The binder covered a surface made up of two neighbouring parts of its target, a helix-turn-helix transcriptional regulator from Streptomyces. One part ran from the end of a helix, through a glycine-containing turn, into a short helix with acidic and basic side chains. The other was the end of a later helix, where leucine, arginine and alanine residues led up to an aspartate. The binder was an antibody Fv, numbered sequentially along each chain. Every structure here was a prediction and every outcome was inferred from those predictions, with nothing measured.

Target sequence: MRNLRVRLPQQDDADPEREMSYDIAQQVFEERTALGLTQGELAERSGTKQPAISGIESAKKLPTLGLLLRIAAALDRRLVIRFEKIKDSE

Starting Fv: VH: EVQLQESGPSLVKPSQTLSLTCSVTGVFIEYRPLNWIRKFPGNKFEYMGYIVFGDKAKYNPSLKSRISFTRDTSKNQFYLKLNSVTTEDTATYYCAISLKTIWGAGTTVTVSS VL: DVVMTQSPVSLPVSLGDQASISCRSSQSAVNSEGFTVLHWFLQKPGQSPKLLIYKASDRYSGVPDRFSGSGSGTDFTFKISRVEAEDLGVYFCFQRVNFPATFGGGTKLEIK

Computed backbone of the complex, before any changes:
């Protein structure tokens, strides 16, 4: 049985904070499980507590940038943030 | 490219304190778990422990109060101190920021009179 | 500590032979979320260990498909389907389920 996060398609365009929360949750879950870490182990390696990881992975809250940097480092990843042009459309 | 290099004495007398430095380039250490591992003669590895953000450390119980880790994020270095060494502490010491893929080349320390 | 027992200690082979190394852990290498945290490394003289297999059976990037791992729970096997000269060295299994992480005693793969 898998604990996968399911993105809600209708809400991605209407709520940027919720969209970001789902994207972060999905990436943290995928990277953590690829390393075989429990949420508690990731929390310990990130210098935080297990409820913080659980809250991030359930998309209940957006982590601070500082916490996200620590999580990325504990996952052996570099955090990259880009400001992209808004698509010219109609 | 990420590189780690261990440095310190190659010879230490029994009862002294062994001090080693891991110098890191290519990545900032501030947020990363930072590890020490040693390999004894005869191919026996021992994981010594780690230090993480907030200077929190976790040590192998076999080393108990003899060991401490510190770090200096401004120099991008982290450190090992091992007190009261004996000949049984003769080993090659490695630092690592990923136990899977990113280890230093190791430095050999002999404990001898 | 979780004890990792490898066999054999020394494995003499001819080039082109199949090689098989066993690793037994004294406790399950499966963590509380069901992940197997059992890795295989190769170390050559003067070098740091290089990851070959992680999570018991997944090949690390760039590792040839002649290397494979299998097993679950406490019993694990590492195989080389056709040994090449570059494969010689000491192989270690490694667990990171229970702190401290521990290594097997090594298996030296050498030409007979």
């Amino acid at each position: 049985m898998r604990n996968l996060r399911v993105r809600l398609p209708q809400q991605d365009d209407a709520d940027p904070e919720r969209e970001m929360s789902y994207d972060i949750a999905q990436q943290v879950f995928e990277e953590r499980t690829a390393l075989g870490l429990t949420q508690g182990e990731l929390a310990e390696r990130s210098g935080t507590k297990q409820p913080a990881i659980s809250g991030i992975e359930s998309a209940k809250k957006l982590p601070t940038l500082g916490l996200l940097l620590r999580i990325a480092a504990a996952l052996d990843r570099r955090l990259v943030i880009r400001f992209e042009k808004i698509k010219d459309s109609e | 490219e990420v590189q780690l290099q261990e440095s310190g004495p190659s010879l230490v007398k029994p009862s002294q304190t062994l001090s080693l430095t891991c110098s890191v380039t290519g990545v900032f250490i501030e947020y990363r778990p930072l590890n020490w591992i040693r390999k004894f003669p005869g191919n026996k590895f021992e994981y010594m422990g780690y230090i993480v953000f907030g200077d929190k450390a976790k040590y192998n119980p076999s080393l108990k109060s003899r060991i401490s880790f510190t770090r200096d994020t401004s120099k991008n270095q982290f450190y090992l101190k091992l007190n009261s060494v004996t000949t049984e502490d003769t080993a090659t010491y490695y630092c690592a920021i990923s136990l899977k893929t990113i280890w230093g080349a190791g430095t050999t320390v002999t404990v001898s009179s | 500590d979780v004890v990792m027992t490898q066999s054999p200690v020394s494995l003499p082979v001819s080039l082109g032979d199949q090689a098989s190394i066993s690793c037994r852990s004294s406790q399950s290498a499966v963590n509380s979320e069901g992940f197997t945290v059992l890795h295989w490394f190769l170390q050559k003289p003067g070098q740091s260990p290089k990851l070959l297999i992680y999570k018991a059976s997944d090949r690390y990037s760039g590792v040839p498909d002649r290397f494979s791992g299998s097993g679950s729970g406490t019993d694990f096997t590492f195989k080389i389907s056709r040994v090449e000269a570059e494969d010689l060295g000491v192989y270690f299994c490694f667990q990171r389920v229970n702190f401290p992480a521990t290594f097997g005693g090594g298996t030296k793969l050498e030409i007979k």

In the starting model, the light-chain CDR-L1 loop lay over target R32 to Q39, while the heavy-chain loops covered target E44, R45 and the stretch from L69 to D76. Each step mutated the parent sequence, meaning the best design up to that point, and was compared with it.

Step 1 made heavy-chain T101K, in CDR-H3, which performed on a par with the parent sequence in silico. Neither threonine nor lysine held a lasting contact with the target, so the added charge had no evident partner. Heavy-chain R32 gained a salt bridge to target D76 without improving the result, and the mutation was not kept.

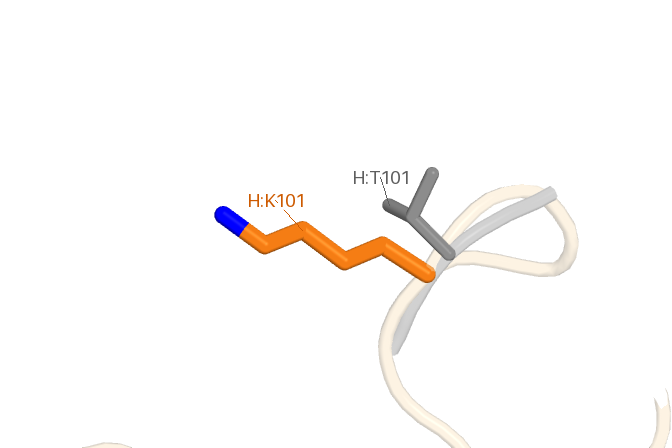
Heavy-chain T101K, with the old side chain in gray and the new one in orange; target residues, blue in these close-ups, were too distant to draw here. Each close-up shows one of several predicted models, with close polar atoms joined by dashes; the discussion ignores those that don't recur across predictions.

Step 2 combined heavy-chain P33N with light-chain N31G, and the pair underperformed in silico by a wide margin. The CDR-H1 proline had rested against target R45 and A74. The CDR-L1 asparagine had hydrogen-bonded to the backbone of target G36 and leaned on T38. The variant could not be placed reliably on the target and was dropped. Both mutations could have loosened their loops, and glycine also removed the hydrogen-bonding side chain, but their effects could not be separated.

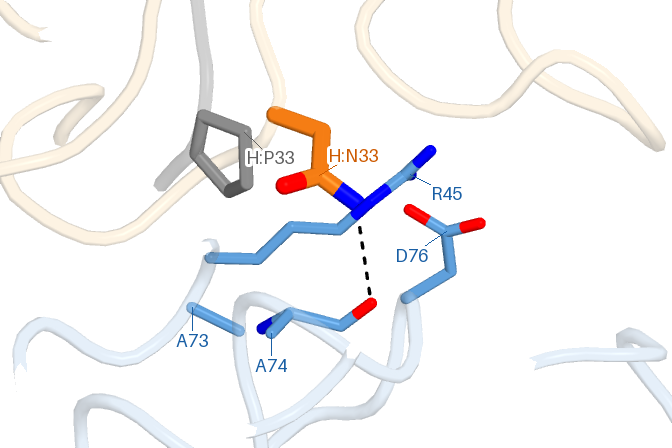
Heavy-chain P33N beside target R45, A73, A74 and D76.

In step 3, heavy-chain K100F and light-chain S32T left the in silico result about where it was. The CDR-H3 lysine had lain against target L35, whereas phenylalanine found no regular partner. The CDR-L1 threonine only grazed target T38, as serine had. Heavy-chain R32 and T101 gained polar contacts with target D76, and heavy-chain S98 with the backbone of target A73, while light-chain V37 lost touch with target G36. This reshuffling brought no net benefit, and the parent sequence stayed.

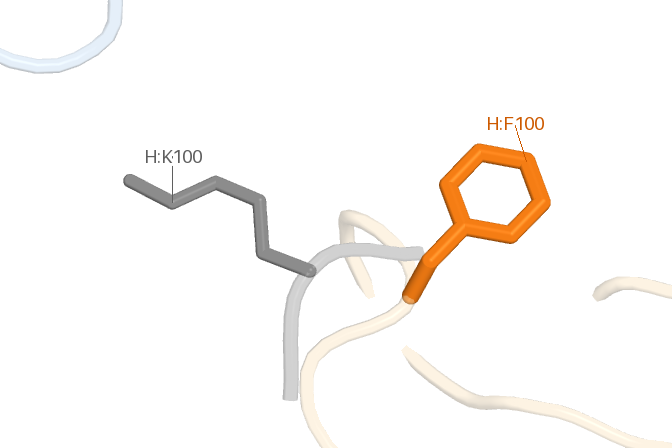
Heavy-chain K100F, with the old binder laid onto the new pose and no target residue near enough to draw.

Light-chain R96W, in step 4, matched the parent sequence in silico. The CDR-L3 arginine had donated a hydrogen bond to the backbone of target L35, and tryptophan lay against target R45 instead. An indole ring can pair well with an arginine side chain, so one useful contact may have replaced another. Light-chain R96 was retained.

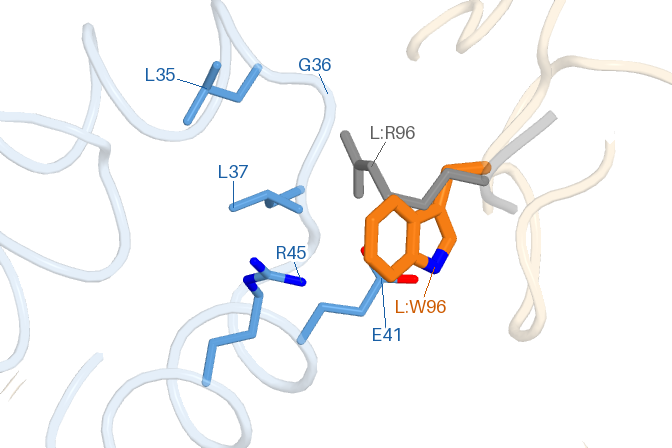
Light-chain R96W near target L35, G36, L37, E41 and R45.

Step 5 tried heavy-chain V52I, in CDR-H2, with no appreciable change in silico. Isoleucine sat against target R45 just as valine had, suggesting that the extra carbon fitted but added little. Heavy-chain R32 also picked up a hydrogen bond to the backbone of target R77. The mutation was not carried forward.

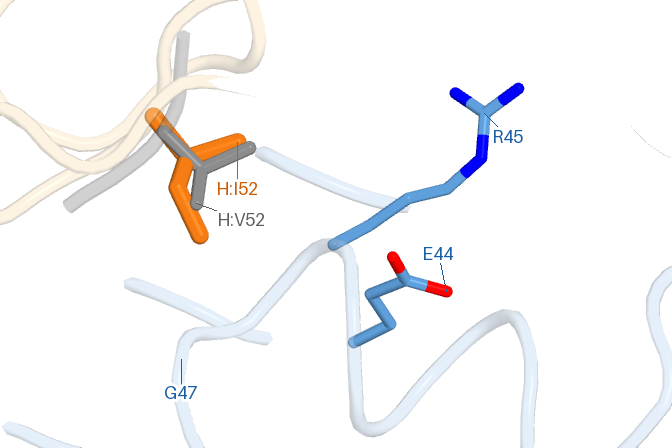
Heavy-chain V52I next to target E44, R45 and G47.

Heavy-chain V52T followed in step 6 and came out level with the parent sequence in silico. Threonine, shaped much like valine, exchanged the nonpolar contact with target R45 for a hydrogen bond to its backbone. Light-chain K55 reached target A34, and heavy-chain Y50 lost its hydrogen bond to target E44. The position seemed to accept compact, uncharged, branched side chains whether or not they were polar. Valine remained.

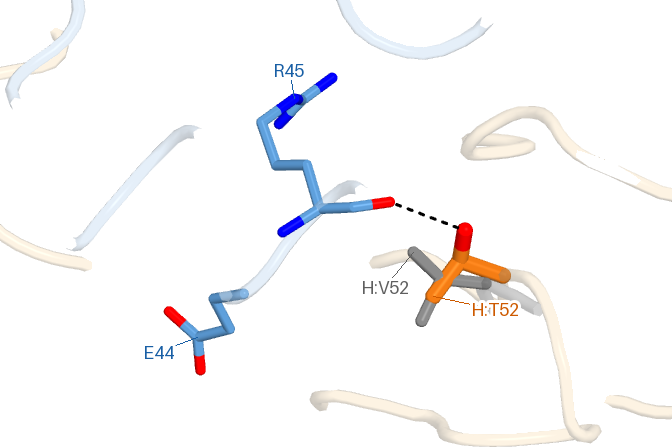
Heavy-chain V52T with target E44 and R45.

Step 7 paired heavy-chain Y50K with heavy-chain K100A, and the variant underperformed in silico. The CDR-H2 tyrosine had hydrogen-bonded to target E44, and the CDR-H3 lysine had touched target L35. A lysine in the tyrosine's place might have been expected to pair with that glutamate, but no dependable binding arrangement emerged. Loss of the ring, a positive charge near target R45 or the shortened CDR-H3 side chain could each have contributed. Neither mutation was kept.

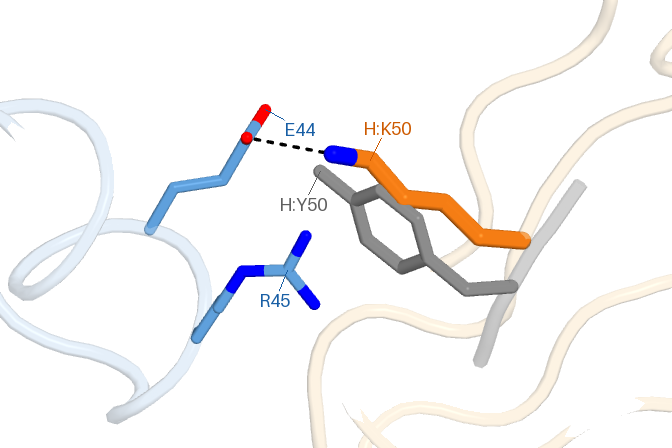
Heavy-chain Y50K beside target E44 and R45.

With heavy-chain V52D and light-chain F35L, step 8 underperformed heavily in silico and was discarded. The valine had contacted target R45, and the CDR-L1 phenylalanine had covered target T33 and G36. The variant's position on the target was too uncertain to assign new contacts. Aspartate may have been repelled by target E44, or leucine may have covered the turn less well than a flat ring.

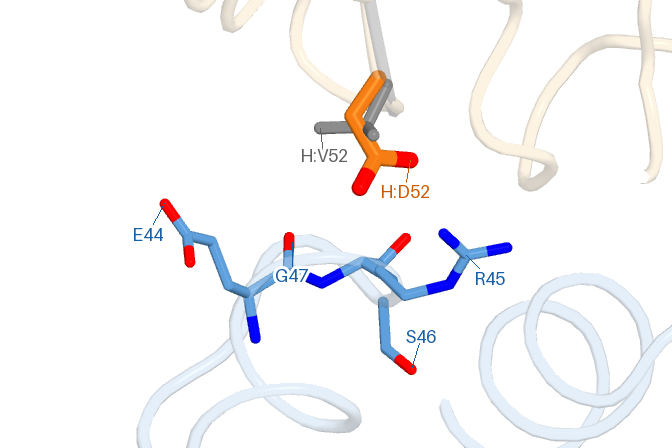
Heavy-chain V52D, with the variant laid onto the earlier design's pose, near target E44, R45, S46 and G47.

Step 9 introduced heavy-chain R32W and heavy-chain V52K, which together also underperformed sharply in silico. The CDR-H1 arginine had rested on target A73 and the valine on target R45, and the new complex was not predicted with any certainty. Tryptophan added bulk and removed a positive charge near target D76, while lysine brought one close to target R45. Either was a plausible cause, and both were dropped.

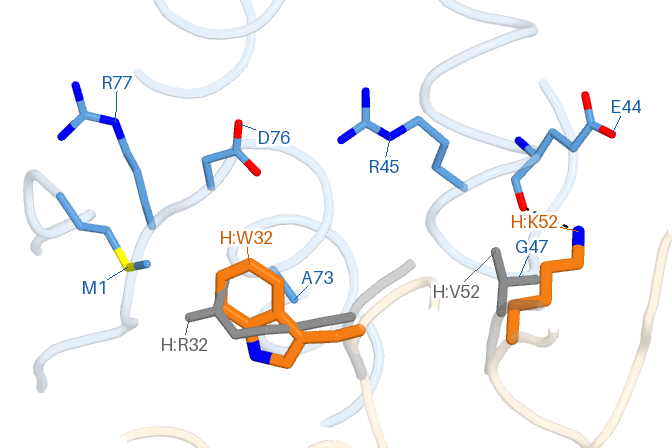
Heavy-chain R32W and V52K among target E44, R45, G47, A73, D76 and R77.

In step 10, light-chain N31L on its own underperformed the parent sequence in silico by a large margin. Leucine is close to asparagine in size but cannot make its side-chain hydrogen bond to the backbone of target G36, and the variant had no reliable placement. The amide therefore appeared to matter more than simply filling the space beside target T38. The asparagine stayed.

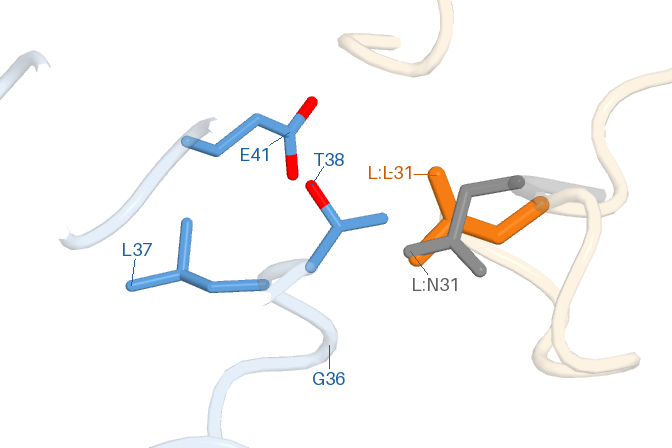
Light-chain N31L, with the variant laid onto the earlier design's pose, beside target G36, L37, T38 and E41.

Step 11 made heavy-chain Y50F, which outperformed the parent sequence in silico. Removing the hydroxyl ended the hydrogen bond to target E44, but the ring lay against that residue instead. Light-chain V37 also lost its contact with target G36. The hydrogen bond was evidently dispensable, perhaps because heavy-chain K58 already offered the glutamate a charged partner, though the contacts did not fully explain the gain. This variant became the parent sequence.

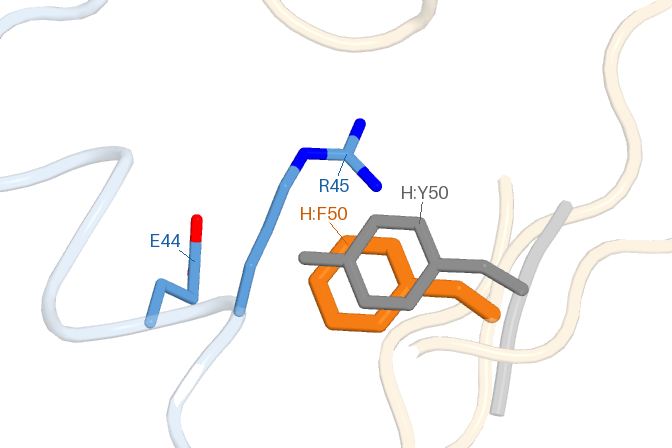
Heavy-chain Y50F with target E44 and R45.

Light-chain N31D, in step 12, underperformed the new parent sequence badly in silico. The asparagine's contacts with target G36 and T38 gave way to a complex that could not be modelled with confidence. Aspartate has nearly the same shape, but it cannot normally donate a hydrogen bond to a backbone carbonyl, and it brought negative charge near target E41. A need for the hydrogen-bond donor would fit the leucine and glycine variants too. The mutation was not kept.

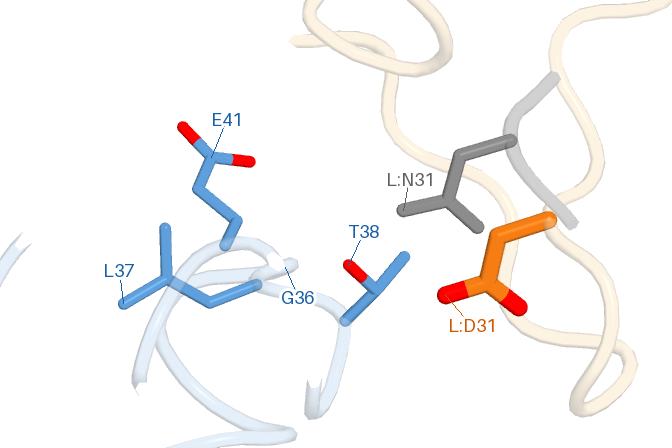
Light-chain N31D near target G36, L37, T38 and E41.

Step 13 combined heavy-chain I97L with light-chain N31D and again underperformed by a wide margin in silico. The CDR-H3 isoleucine had only brushed target D76, whereas the asparagine had been bonded to the backbone of target G36. No trustworthy complex emerged. Since light-chain N31D alone had produced a similar result, little could be learned about heavy-chain I97L beyond its failure to compensate. Both were left behind.

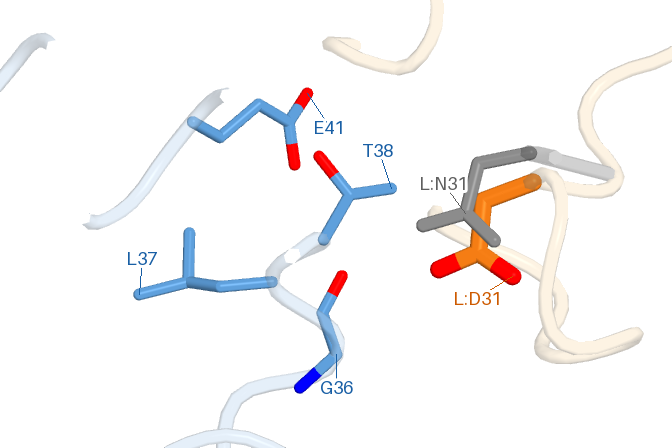
Light-chain N31D, with the variant laid onto the earlier design's pose, alongside target G36, L37, T38 and E41.

In step 14, light-chain F35R and light-chain V97E strongly underperformed in silico. The phenylalanine had lain over target T33 and G36, and the CDR-L3 valine had been at the edge of contact with target E41. The variant's placement was unreliable. Arginine replaced a flat hydrophobic ring with a positive charge near target R32, and glutamate put a negative one near target E41, so either could have been responsible. The parent sequence was unchanged.

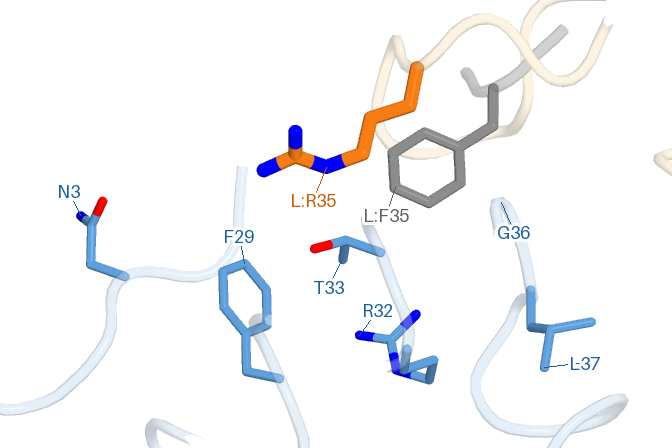
Light-chain F35R near target F29, R32, T33, G36 and L37.

Step 15 made heavy-chain K100Y and light-chain A101Y, and the pair outperformed the parent sequence in silico. The lysine had by then been only just in reach of target L35, and its replacement merely skimmed target R45. The CDR-L3 position had no persistent target contact as either alanine or tyrosine. The clearer changes were elsewhere in CDR-H3: heavy-chain L99 settled against target L35, and heavy-chain S98 and T101 hydrogen-bonded to the target's A73 backbone and D76, respectively. The tyrosines may have helped seat that loop, although the same hydrogen bonds had appeared without benefit in step 3. Both mutations were carried forward, with neither individually credited.

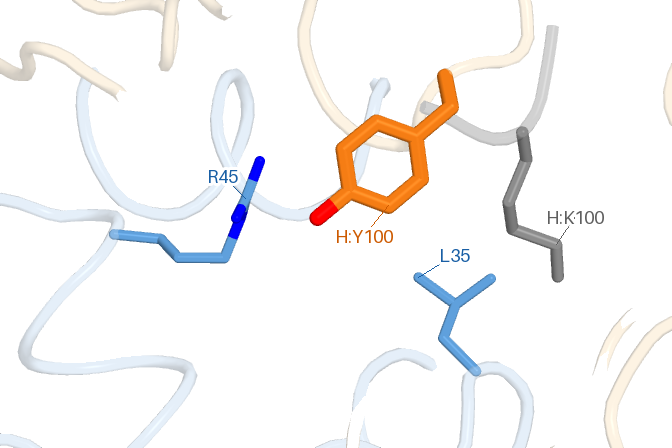
Heavy-chain K100Y with target L35 and R45.

Heavy-chain R32K and heavy-chain A57T, in step 16, together outperformed that parent sequence in silico. The arginine had touched target A73 and formed a salt bridge with target D76, and lysine kept only the salt bridge. Neither alanine nor threonine at the CDR-H2 position engaged the target consistently. The two hydrogen bonds gained in step 15 disappeared, so the contacts did not account for the improvement. Both mutations entered the parent sequence.

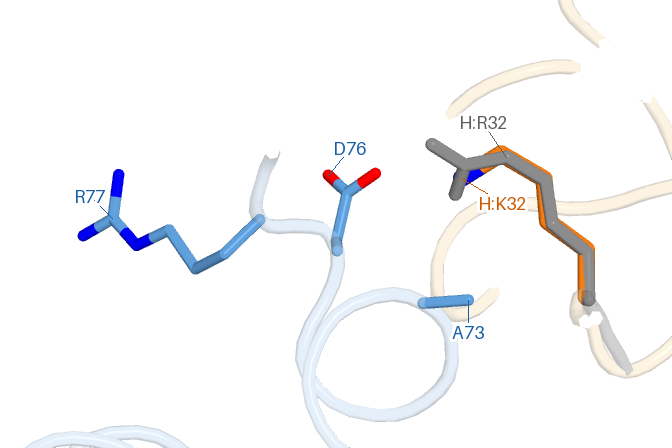
Heavy-chain R32K beside target A73, D76 and R77.

Step 17 tried heavy-chain Y31F, in CDR-H1, and performance in silico was essentially unchanged. Phenylalanine lay against target L69 and R70 as tyrosine had, suggesting that the ring made this contact and the hydroxyl added little. Tyrosine was retained.

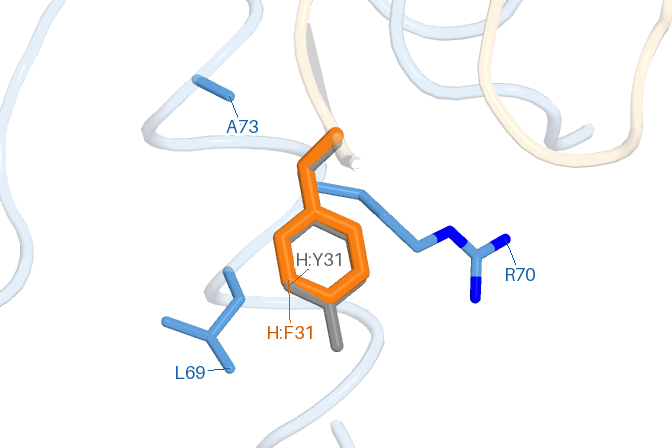
Heavy-chain Y31F next to target L69, R70 and A73.

Step 18 paired heavy-chain Y31D with heavy-chain S98N, and the variant underperformed markedly in silico. Aspartate still touched target R70 but no longer covered L69, and no salt bridge was seen. The CDR-H3 asparagine kept serine's hydrogen bond to target D76, pressed against that residue, and added a backbone hydrogen bond with target R45, which heavy-chain L99 now touched as well. Meanwhile, heavy-chain K32 lost its salt bridge to target D76. The new contacts may not have offset losing the ring and the ion pair, but neither mutation could be singled out. Both were dropped.

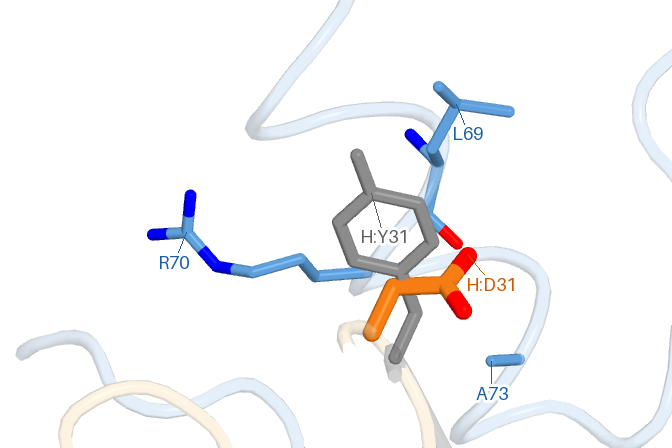
Heavy-chain Y31D with target L69, R70 and A73.

The best design overall was that of step 16, carrying heavy-chain R32K, Y50F, A57T and K100Y and light-chain A101Y. It far outperformed the starting Fv in silico, and its interface was predicted with confidence.

Final Fv: VH: EVQLQESGPSLVKPSQTLSLTCSVTGVFIEYKPLNWIRKFPGNKFEYMGFIVFGDKTKYNPSLKSRISFTRDTSKNQFYLKLNSVTTEDTATYYCAISLYTIWGAGTTVTVSS VL: DVVMTQSPVSLPVSLGDQASISCRSSQSAVNSEGFTVLHWFLQKPGQSPKLLIYKASDRYSGVPDRFSGSGSGTDFTFKISRVEAEDLGVYFCFQRVNFPYTFGGGTKLEIK

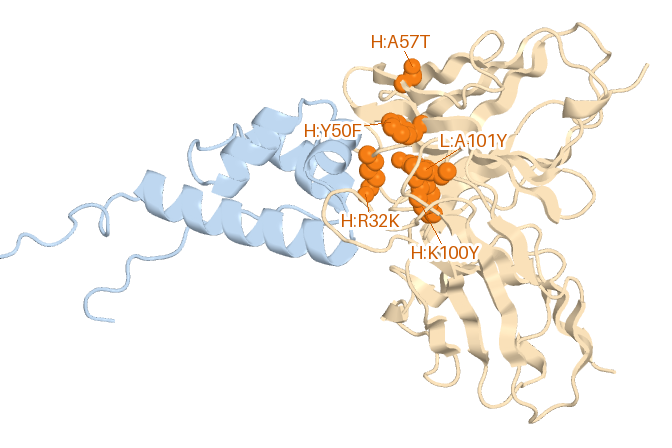
The whole final complex, with the target in pale blue, the binder in pale orange and the side chains that differ from the start as orange spheres.

At the target's turn, the predictions favored a small, neutral hydrogen-bond donor facing the G36 backbone. Light-chain N31 filled this role and gave the clearest evidence of any position, since leucine and aspartate each caused a large decline unaided. In the final model it was flanked by light-chain F35, over target T33, G36 and L37, and light-chain E33, paired with target R32. Heavy-chain L99 covered target L35, and light-chain K55 and R96 bonded to the target's backbone nearby.

Around target E44 and R45, the predictions favored a ring without a hydroxyl at heavy-chain 50, with heavy-chain K58 supplying the salt bridge to the glutamate. Heavy-chain 52 accepted valine, isoleucine or threonine. Heavy-chain P33 lay against target R45, and light-chain Y101 hydrogen-bonded to that arginine in the final model, although this bond had not been evident in step 15. On the later helix, the favored designs placed aromatic rings at heavy-chain 31 and 53 against the patch formed by target L69 and R70, with a basic residue at heavy-chain 32 and a small hydrogen-bonding one at heavy-chain 98 facing target D76.

Above all, the predictions argued against replacing light-chain N31. Less firmly, because these mutations were only tried in pairs, they also disfavored charge at heavy-chain 50 or 52, loss of the ring at heavy-chain 31 or light-chain 35, and replacement of heavy-chain P33.